The target is a response regulator transcription factor from Devosia, and the sequence used here may represent only one of its domains. The binder is a helical minibinder of 76 residues.

Target sequence: MKMAPKCALETLKSPYMTIALVDDHPIFLEGLKELLSSEAPFQIVGEADSAAAFVELIAATTPDLAIVDLSMPGDVFDAINRLASSTKIVVYTAYCSTETAVRALEAGAVGFVLKTSPYEELLEAIDAVCSGQFFVTKQYASSVTAALREQSQSDALFTPTRFTSRELAIVAHLLRGYTNRQIANQLQLSERIVKYNMTHIMAKLKARSRLEVAISVRRHEQALKGNPARSACN

Starting binder: SEEERRLAEEYNEWAKFQRREIRMVEEMAKRTKDPEEREELLIKVKRMKKYLKAMKEAYERLMRKAREERLERELQ

Predicted complex (target, then binder):
């Protein structure tokens, strides 16, 4: 996968970068709006305080960048996943775990910064992501890199040549959220045959449940769709 | 009120941490002999103070609004 092109604003040095702020913590929302609005070349184009409002805001404003907190109502990771192809997403959140940072990057975020970090680190993250790089706060950078290598090795076990055509069809419907009964109806199979094939799919992916199958396949698909880099970019 | 408590919880420990960090970097700048390194530290302090100031002003505005809303409810 080739790296994404550099951000047009960085290349030209003239146009304002448009930023959406997504946070339900009112002090950070108000304070960041003031700080970023006082910085050239930034322009705040909107604010949202939930995952649902985030989706609506990105659709309405198409910003260059969204700065997103994870501690908000709704499924923020799902919102990141849906919106990552539309806007660059930098997570800006209170202290959390390495696993949370990895999950955000796997969902499609390109930056991860802690609210306790110096403000310079947020500015560094914005610059890096606009240059087509990933950014992870220094506190987590090495552990996130190690975790992403382990995920990449796990994804190597998922190869298309190991699934039959029937298995691929079942997986496609599973990813749409269909139950085994619904998959059986769509494919004109019995529920028992779907369950039998699901057991084989689980064995091939070393998954212990159909939920783990969906997670494994979605992770592989996201890696193919343009989440191109490890957080430890040189 | 609940809003006042929520705002205080969001702000107070973070601000205390930021003030402690500012003091540490200021002391480091005082001890640094290399003019270029000292200037970098002083620029960092200026940005840290700007960050703290912006959040403090947001906190004060929101706290005033929360108190006014509480008083309006109590007069009903």
């Amino acid at each position: 996968m080739k790296m994404a092109p550099k951000c047009a604003l960085e290349t030209l040095k003239s146009p304002y970068m448009t930023i959406a702020l997504v946070d339900d913590h009112p002090i950070f929302l108000e304070g960041l709006k003031e700080l970023l609005s006082s910085e050239a070349p930034f322009q705040i184009v909107g604010e949202a305080d939930s995952a649902a409002a985030f989706v609506e805001l990105i659709a309405a404003t198409t910003p260059d960048l969204a700065i997103v907190d994870l501690s908000m109502p709704g499924d923020v990771f799902d919102a990141i996943n849906r919106l990552a192809s539309s806007t660059k997403i930098v997570v800006y959140t209170a202290y959390c775990s390495t696993e949370t940072a990895v999950r955000a990057l796997e969902a499609g975020a390109v930056g991860f910064v802690l609210k306790t970090s110096p403000y310079e680190e947020l500015l560094e993250a914005i610059d890096a992501v606009c240059s087509g790089q990933f950014f992870v706060t220094k506190q987590y950078a090495s552990s996130v890199t190690a975790a992403l290598r382990e995920q990449s090795q796990s994804d190597a076990l998922f190869t298309p040549t190991r699934f039959t055509s029937r298995e691929l069809a079942i997986v496609a419907h599973l990813l749409r959220g269909y139950t085994n009964r619904q998959i059986a109806n769509q494919l004109q199979l019995s529920e028992r045959i779907v369950k039998y094939n699901m057991t084989h799919i689980m064995a091939k992916l070393k998954a212990r449940s159909r939920l783990e199958v969906a997670i494994s396949v979605r992770r592989h698909e996201q890696a193919l769709k343009g989440n191109p880099a490890r957080s430890a970019c040189n | 009120s609940e809003e006042e408590r929520r705002l205080a919880e969001e702000y107070n420990e973070w601000a205390k941490f930021q003030r402690r960090e500012i003091r540490m970097v200021e002391e480091m700048a005082k001890r640094t002999k290399d003019p270029e390194e000292r200037e970098e530290l002083l620029i960092k302090v200026k940005r840290m103070k700007k960050y703290l100031k912006a959040m403090k002003e947001a906190y004060e505005r929101l706290m005033r609004k929360a108190r006014e809303e509480r008083l309006e409810r109590e007069l009903q």

The site comprises a helical stretch of the target from P26 to S38, flanked by H25 and E39, a loop from K115 to P118 leading into Y119 and E120, and a second loop bearing A94 and Y95. The binder meets it with its first and second helices. All structures and changes in binding described here are computed, and none has been measured. Each round is compared with the parent, the best design up to that point.

## Round 1: Q18E and A58L

Binder Q18, on the first helix, only grazes target K115 and T116, while A58, on the second, rests against I27 and E30. Replacing both is computed to be strongly unfavorable. The variant has no reliable pose, so its contacts cannot be read. Leucine may be too large for the space at position 58, but the new charge at 18 could also be responsible.

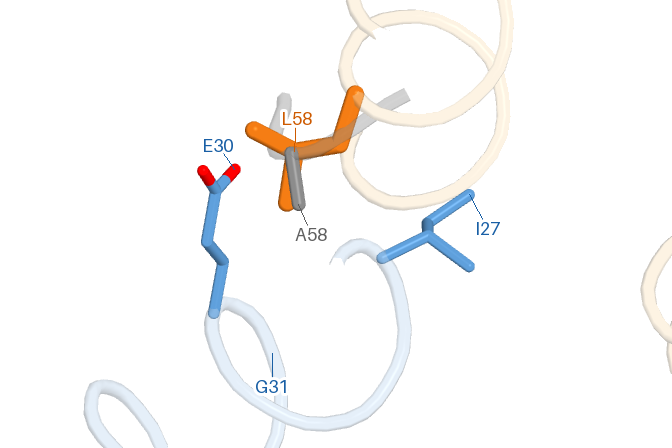
A58L beside target I27, E30 and G31, with the old side chain in gray, the new one in orange and target residues in blue. Each close-up shows one of several predicted models, with close polar atoms joined by dashes; the text goes by what most predictions agree on, which may be fewer bonds.

## Round 2: E9K and E10I

Binder E9 has no lasting contact with the target. Its neighbor E10 lies against H25, I27 and F28 and hydrogen-bonds to the backbone of the latter two. The pair comes out behind in the prediction, and no dependable pose emerges. Isoleucine cannot accept those hydrogen bonds, which makes E10I the likelier cause, although the charge reversal at 9 is not tested separately.

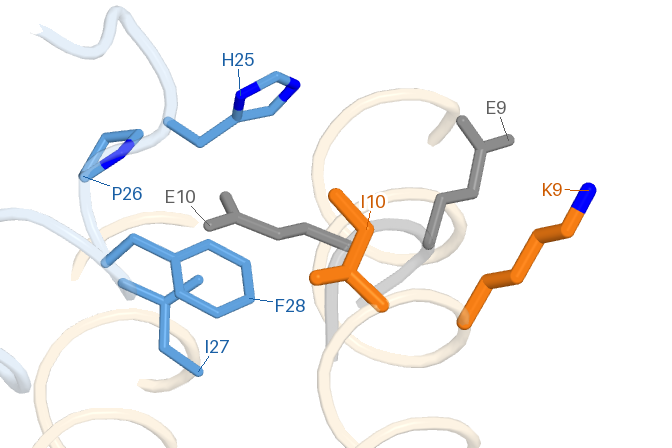
E10I and E9K, shown with target H25, P26, I27 and F28.

## Round 3: V25A and M48R

Neither V25, on the binder's first helix, nor M48, on its second, touches the target consistently. Together the replacements give a predicted gain, and the variant becomes the parent. A25 remains out of contact, whereas R48 hydrogen-bonds to the backbone of target T116 and leans on P118. A long side chain with a hydrogen-donating tip plausibly suits this loop, though V25A may also contribute.

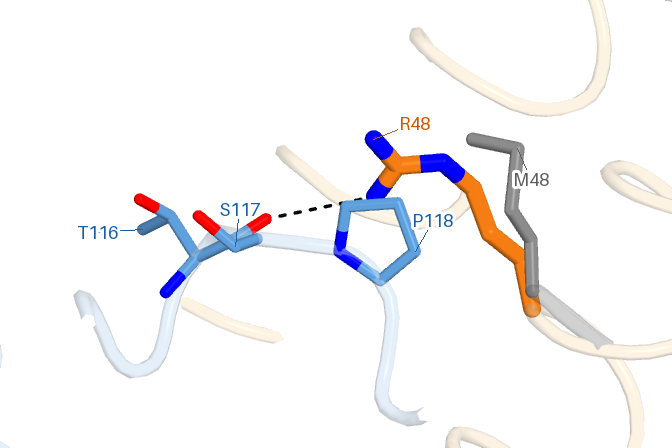
M48R near target T116, S117 and P118, with the old binder superimposed on the new pose.

## Round 4: E10I and W14Y

In the new parent, E10 still contacts target H25, I27 and F28 and bonds to the I27 backbone. One turn along the helix, W14 sits against F28 and hydrogen-bonds to the backbone of K115. The prediction is a large loss, with no trustworthy pose. Both side chains that form these backbone bonds have changed, so the damage cannot be assigned to either.

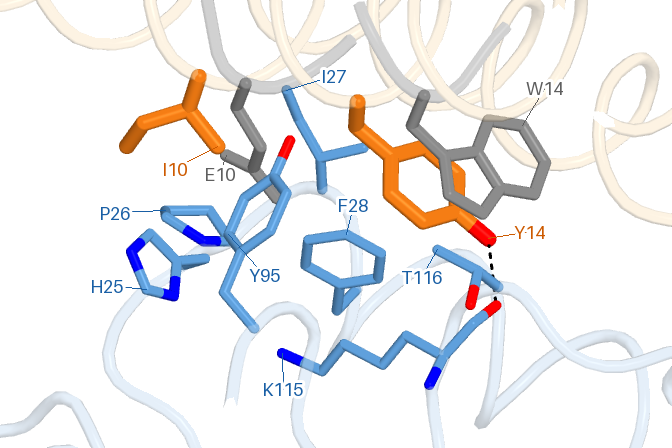
E10I and W14Y among target H25, P26, I27, F28, Y95, K115 and T116.

## Round 5: E10V

Here E10 alone is replaced, changing the side chain that meets target H25, I27 and F28. This is predicted to be severely damaging. V10 reaches only H25 and makes no backbone bond. Binder L7 and Y59 also lose I27, and M55 loses L32. Backbone amides at the start of a helix lack partners within it, and glutamate probably caps them in a way that a short, nonpolar side chain cannot.

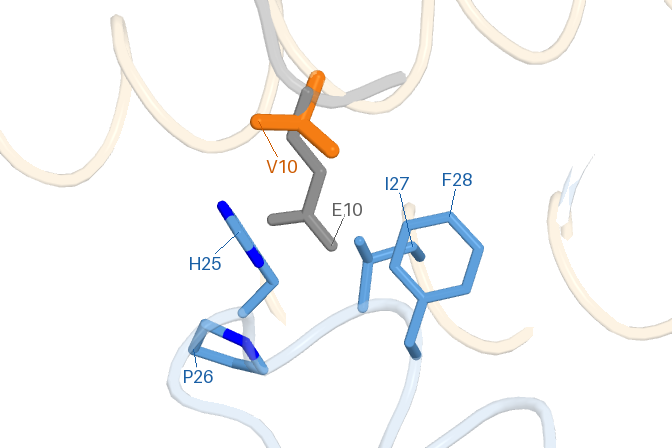
E10V next to target H25, P26, I27 and F28.

## Round 6: E10M and W14F

This round again alters E10, which bonds to the backbone of target I27, and W14, which touches F28 and bonds to the backbone of K115. The variant falls far behind in the prediction. M10 retains contact with H25, I27 and F28, and F14 with F28, but both hydrogen bonds are gone. Packing alone appears insufficient here, although the share of each replacement is unknown.

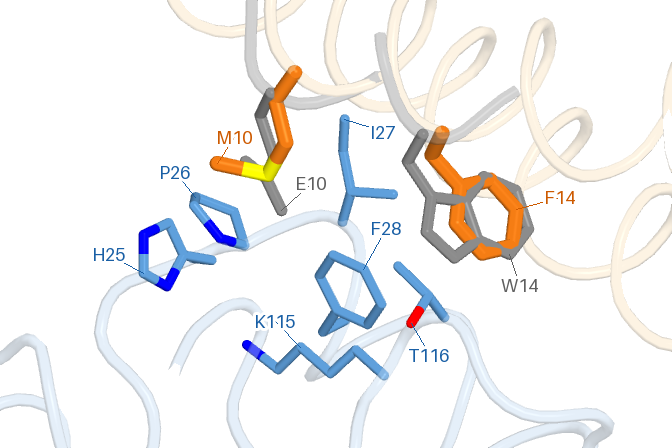
E10M and W14F with target H25, P26, I27, F28, K115 and T116.

## Round 7: W14Y

Tyrosine now takes the place of W14, against target F28 and the K115 backbone, with no other change. The replacement is computed to be highly unfavorable. Y14 still touches F28 but does not bond to K115. Binder Y51 loses its own bond to that backbone, and M55 parts from I27 and L32. The tyrosine hydroxyl may fit poorly where the indole sat, disturbing the second helix as well as the first.

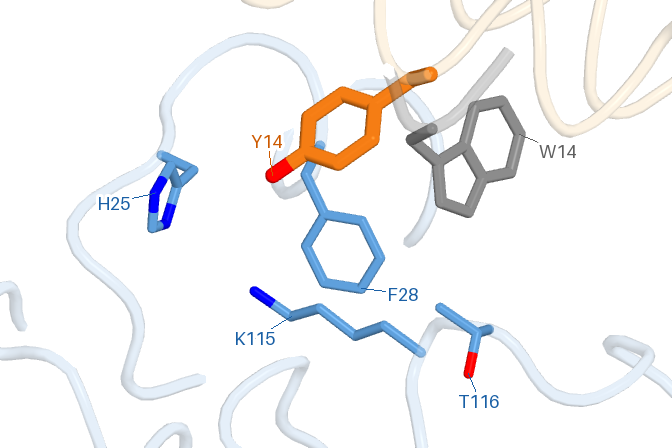
W14Y beside target H25, F28, K115 and T116.

## Round 8: F17E

Binder F17, further along the first helix, lies against target T116. Glutamate is predicted to be tolerated, with essentially no change, and the parent is retained. E17 makes no persistent contact, which suggests that the ring's contact with T116 contributes little.

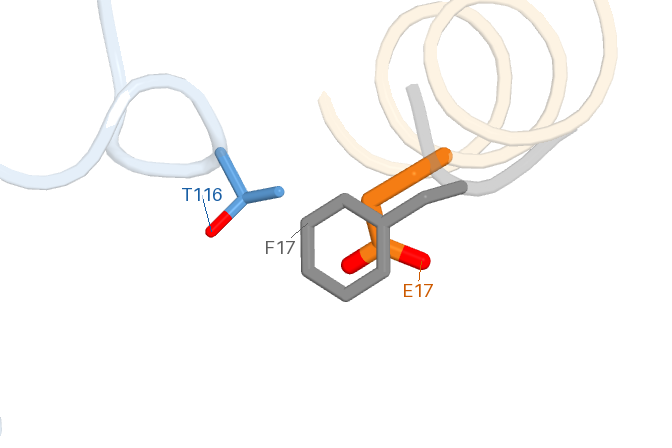
F17E and target T116.

## Round 9: L7I

Near the start of the first helix, binder L7 covers target P26 and I27. Exchanging it for its isomer brings a large predicted loss. I7 has no stable contact, E10 stops packing against I27, and M55 loses L32. Isoleucine branches closer to the backbone than leucine does, so shape probably matters here beyond hydrophobicity.

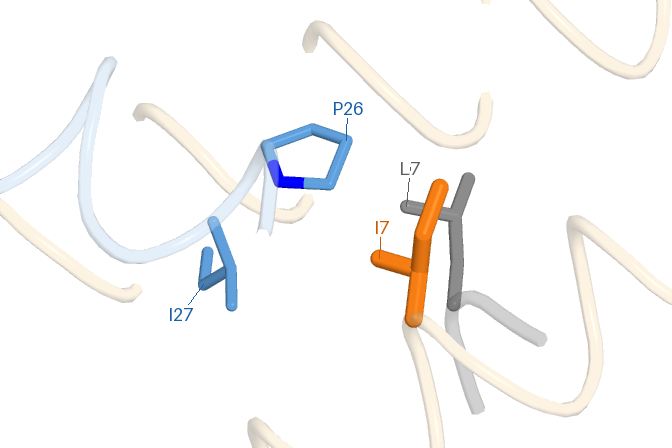
L7I opposite target P26 and I27.

## Round 10: E21N

Binder E21, on the first helix, has no regular partner on the target. With asparagine in its place, the design comes out ahead in the prediction and becomes the parent. N21 hydrogen-bonds to the backbone of T116 and rests on P118. Binder Q18 gains a bond to the K115 backbone as Y51 loses one. Unlike glutamate, asparagine can donate a hydrogen bond, which likely suits the loop's backbone carbonyls.

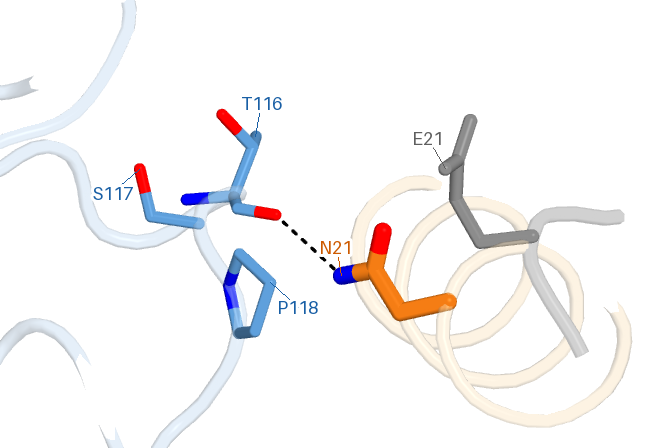
E21N alongside target T116, S117 and P118.

## Round 11: N21L and R48F

In this parent, N21 bonds to the backbone of target T116, R48 forms a salt bridge with E120, and both touch P118. Making both hydrophobic is predicted to be very damaging. The pose shifts, leaving L21 only brushing T116 and F48 on P118 without the salt bridge. Binder R47 gains a bridge to E120 and Y51 regains its K115 bond, but W14 and Q18 lose interactions with K115, and K44 leaves E120. This part of the site appears to prefer polar partners, though the two effects cannot be separated.

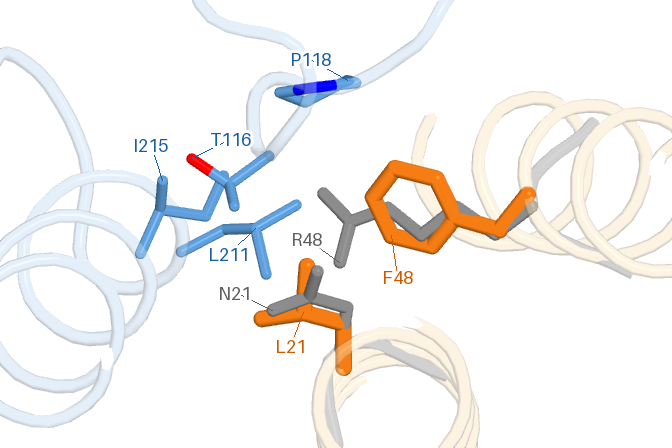
N21L and R48F with target T116, P118, L211 and I215, the old binder overlaid on the new pose.

## Round 12: W14Y and Y51R

Binder W14 contacts target F28 and K115 and bonds to the K115 backbone. On the second helix, Y51 lies against L35 and Y119 and hydrogen-bonds to Y92. The computed result is a heavy loss, and the variant finds no convincing pose. Arginine would bring a charge into largely hydrophobic surroundings, but W14Y could suffice as an explanation, given round 7.

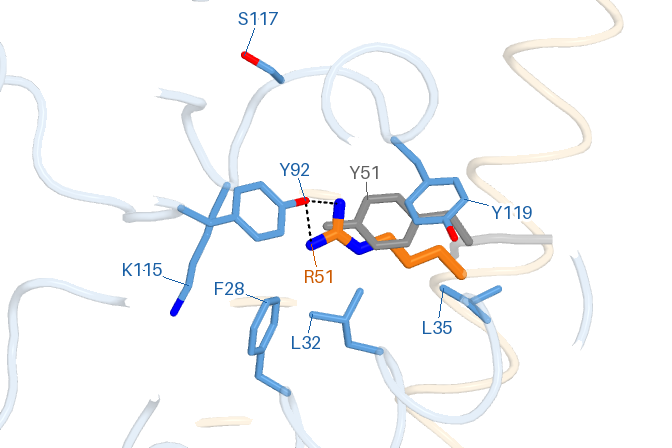
Y51R amid target F28, L32, L35, Y92, K115, S117 and Y119.

## Round 13: A54G

The methyl group of binder A54, on the second helix, touches target L35. Removing it is computed to be about neutral, and the parent keeps its alanine. G54 scarcely reaches L35, and K50 loses that residue while M55 trades L32 for it. R48 gains packing against E120, and binder E57 no longer sits near the like charge of target E34. These small shifts may cancel.

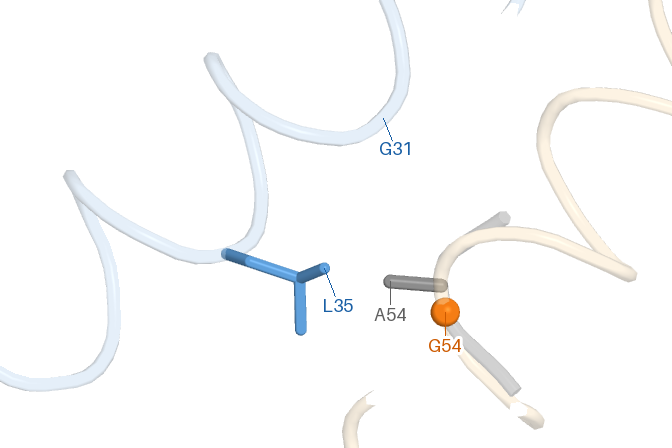
A54G facing target G31 and L35.

## Round 14: W14F and Y51M

The residues replaced are again W14, on target F28 and K115, and Y51, on L35 and Y119, with their respective hydrogen bonds to the K115 backbone and Y92. This combination is predicted to be advantageous and is carried forward.

Both bonds disappear, but F14 adds contact with H25, and M51 settles against F28, G31, L32 and L35. Binder E10 regains its bond to the F28 backbone and E13 bonds to Y95, while R47 loses L123, A54 loses L35 and E57 moves away from E34. Flexible methionine may fit this hydrophobic surface better than tyrosine, though neither replacement is tested alone. The contrast with round 6 suggests that phenylalanine at 14 depends on its context, perhaps on keeping E10 or on having M51.

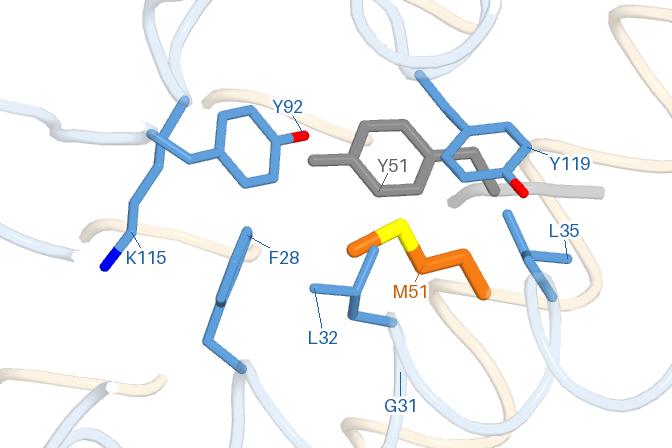
Y51M with target F28, G31, L32, L35, Y92, K115 and Y119.

## Round 15: F14L and R47Y

Binder F14 touches target H25, F28 and K115. R47, on the second helix, runs along L35 and Y119 and forms salt bridges with E39 and E120. The variant comes out far behind in the prediction, and its pose is uncertain. Tyrosine cannot make those salt bridges and leucine lacks the broad aromatic face, so either change could be responsible.

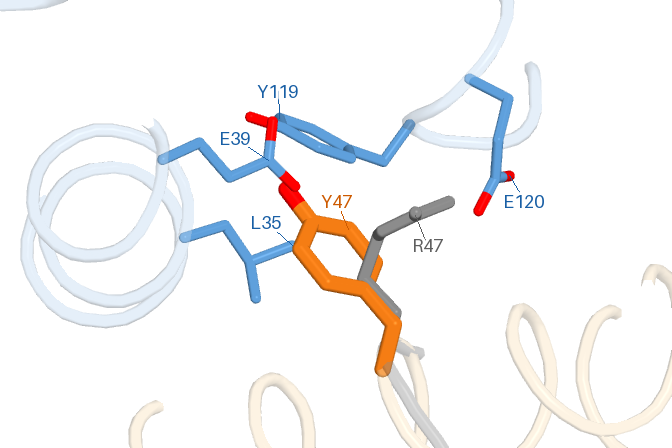
R47Y near target L35, E39, Y119 and E120, with the variant placed on the parent's pose.

## Round 16: L7Q and R47T

Binder L7 rests on target I27, while R47 spans L35 and Y119 and pairs with E39 and E120. Replacing the two is computed to be markedly unfavorable, and no pose can be assigned with confidence. Glutamine makes a hydrophobic contact polar, and threonine is short and uncharged. Both are plausible causes.

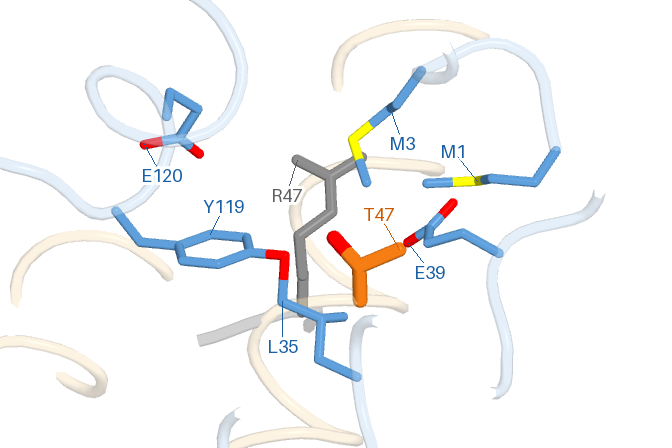
R47T with target M1, M3, L35, E39, Y119 and E120.

## The resulting design

The best design is the one from round 14, carrying W14F, E21N, V25A, M48R and Y51M. It comes out far ahead of the starting binder in the prediction, and its interface is modelled with confidence.

Final binder: SEEERRLAEEYNEFAKFQRRNIRMAEEMAKRTKDPEEREELLIKVKRRKKMLKAMKEAYERLMRKAREERLERELQ

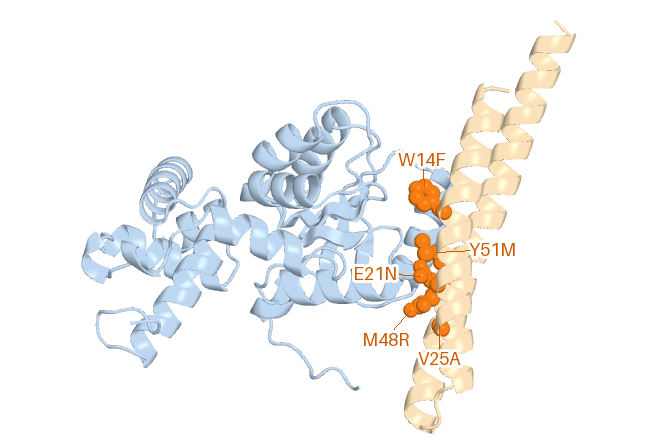
The whole final complex, with the target in pale blue, the binder in pale orange and side chains that differ from the start as orange spheres.

At the start of the target helix, the predictions favor glutamate at binder position 10, bonding to the backbone of I27 and F28, and leucine at 7, packed against I27. Both have support from single replacements. Over the hydrophobic surface of F28, G31, L32 and L35, they favor phenylalanine at 14 together with methionine at 51.

Toward the target loop, they favor a small polar amide at 21, bonding to the T116 backbone. Arginines at 47 and 48 appear suited to the acidic E39 and E120, although that evidence comes only from paired replacements. Positions 17 and 54 tolerate the changes tried.

The predictions argue against nonpolar residues at 10, isoleucine at 7, tyrosine at 14 and making 21 and 48 hydrophobic together. Less certainly, they disfavor added bulk at 58 and removal of the charge at 47.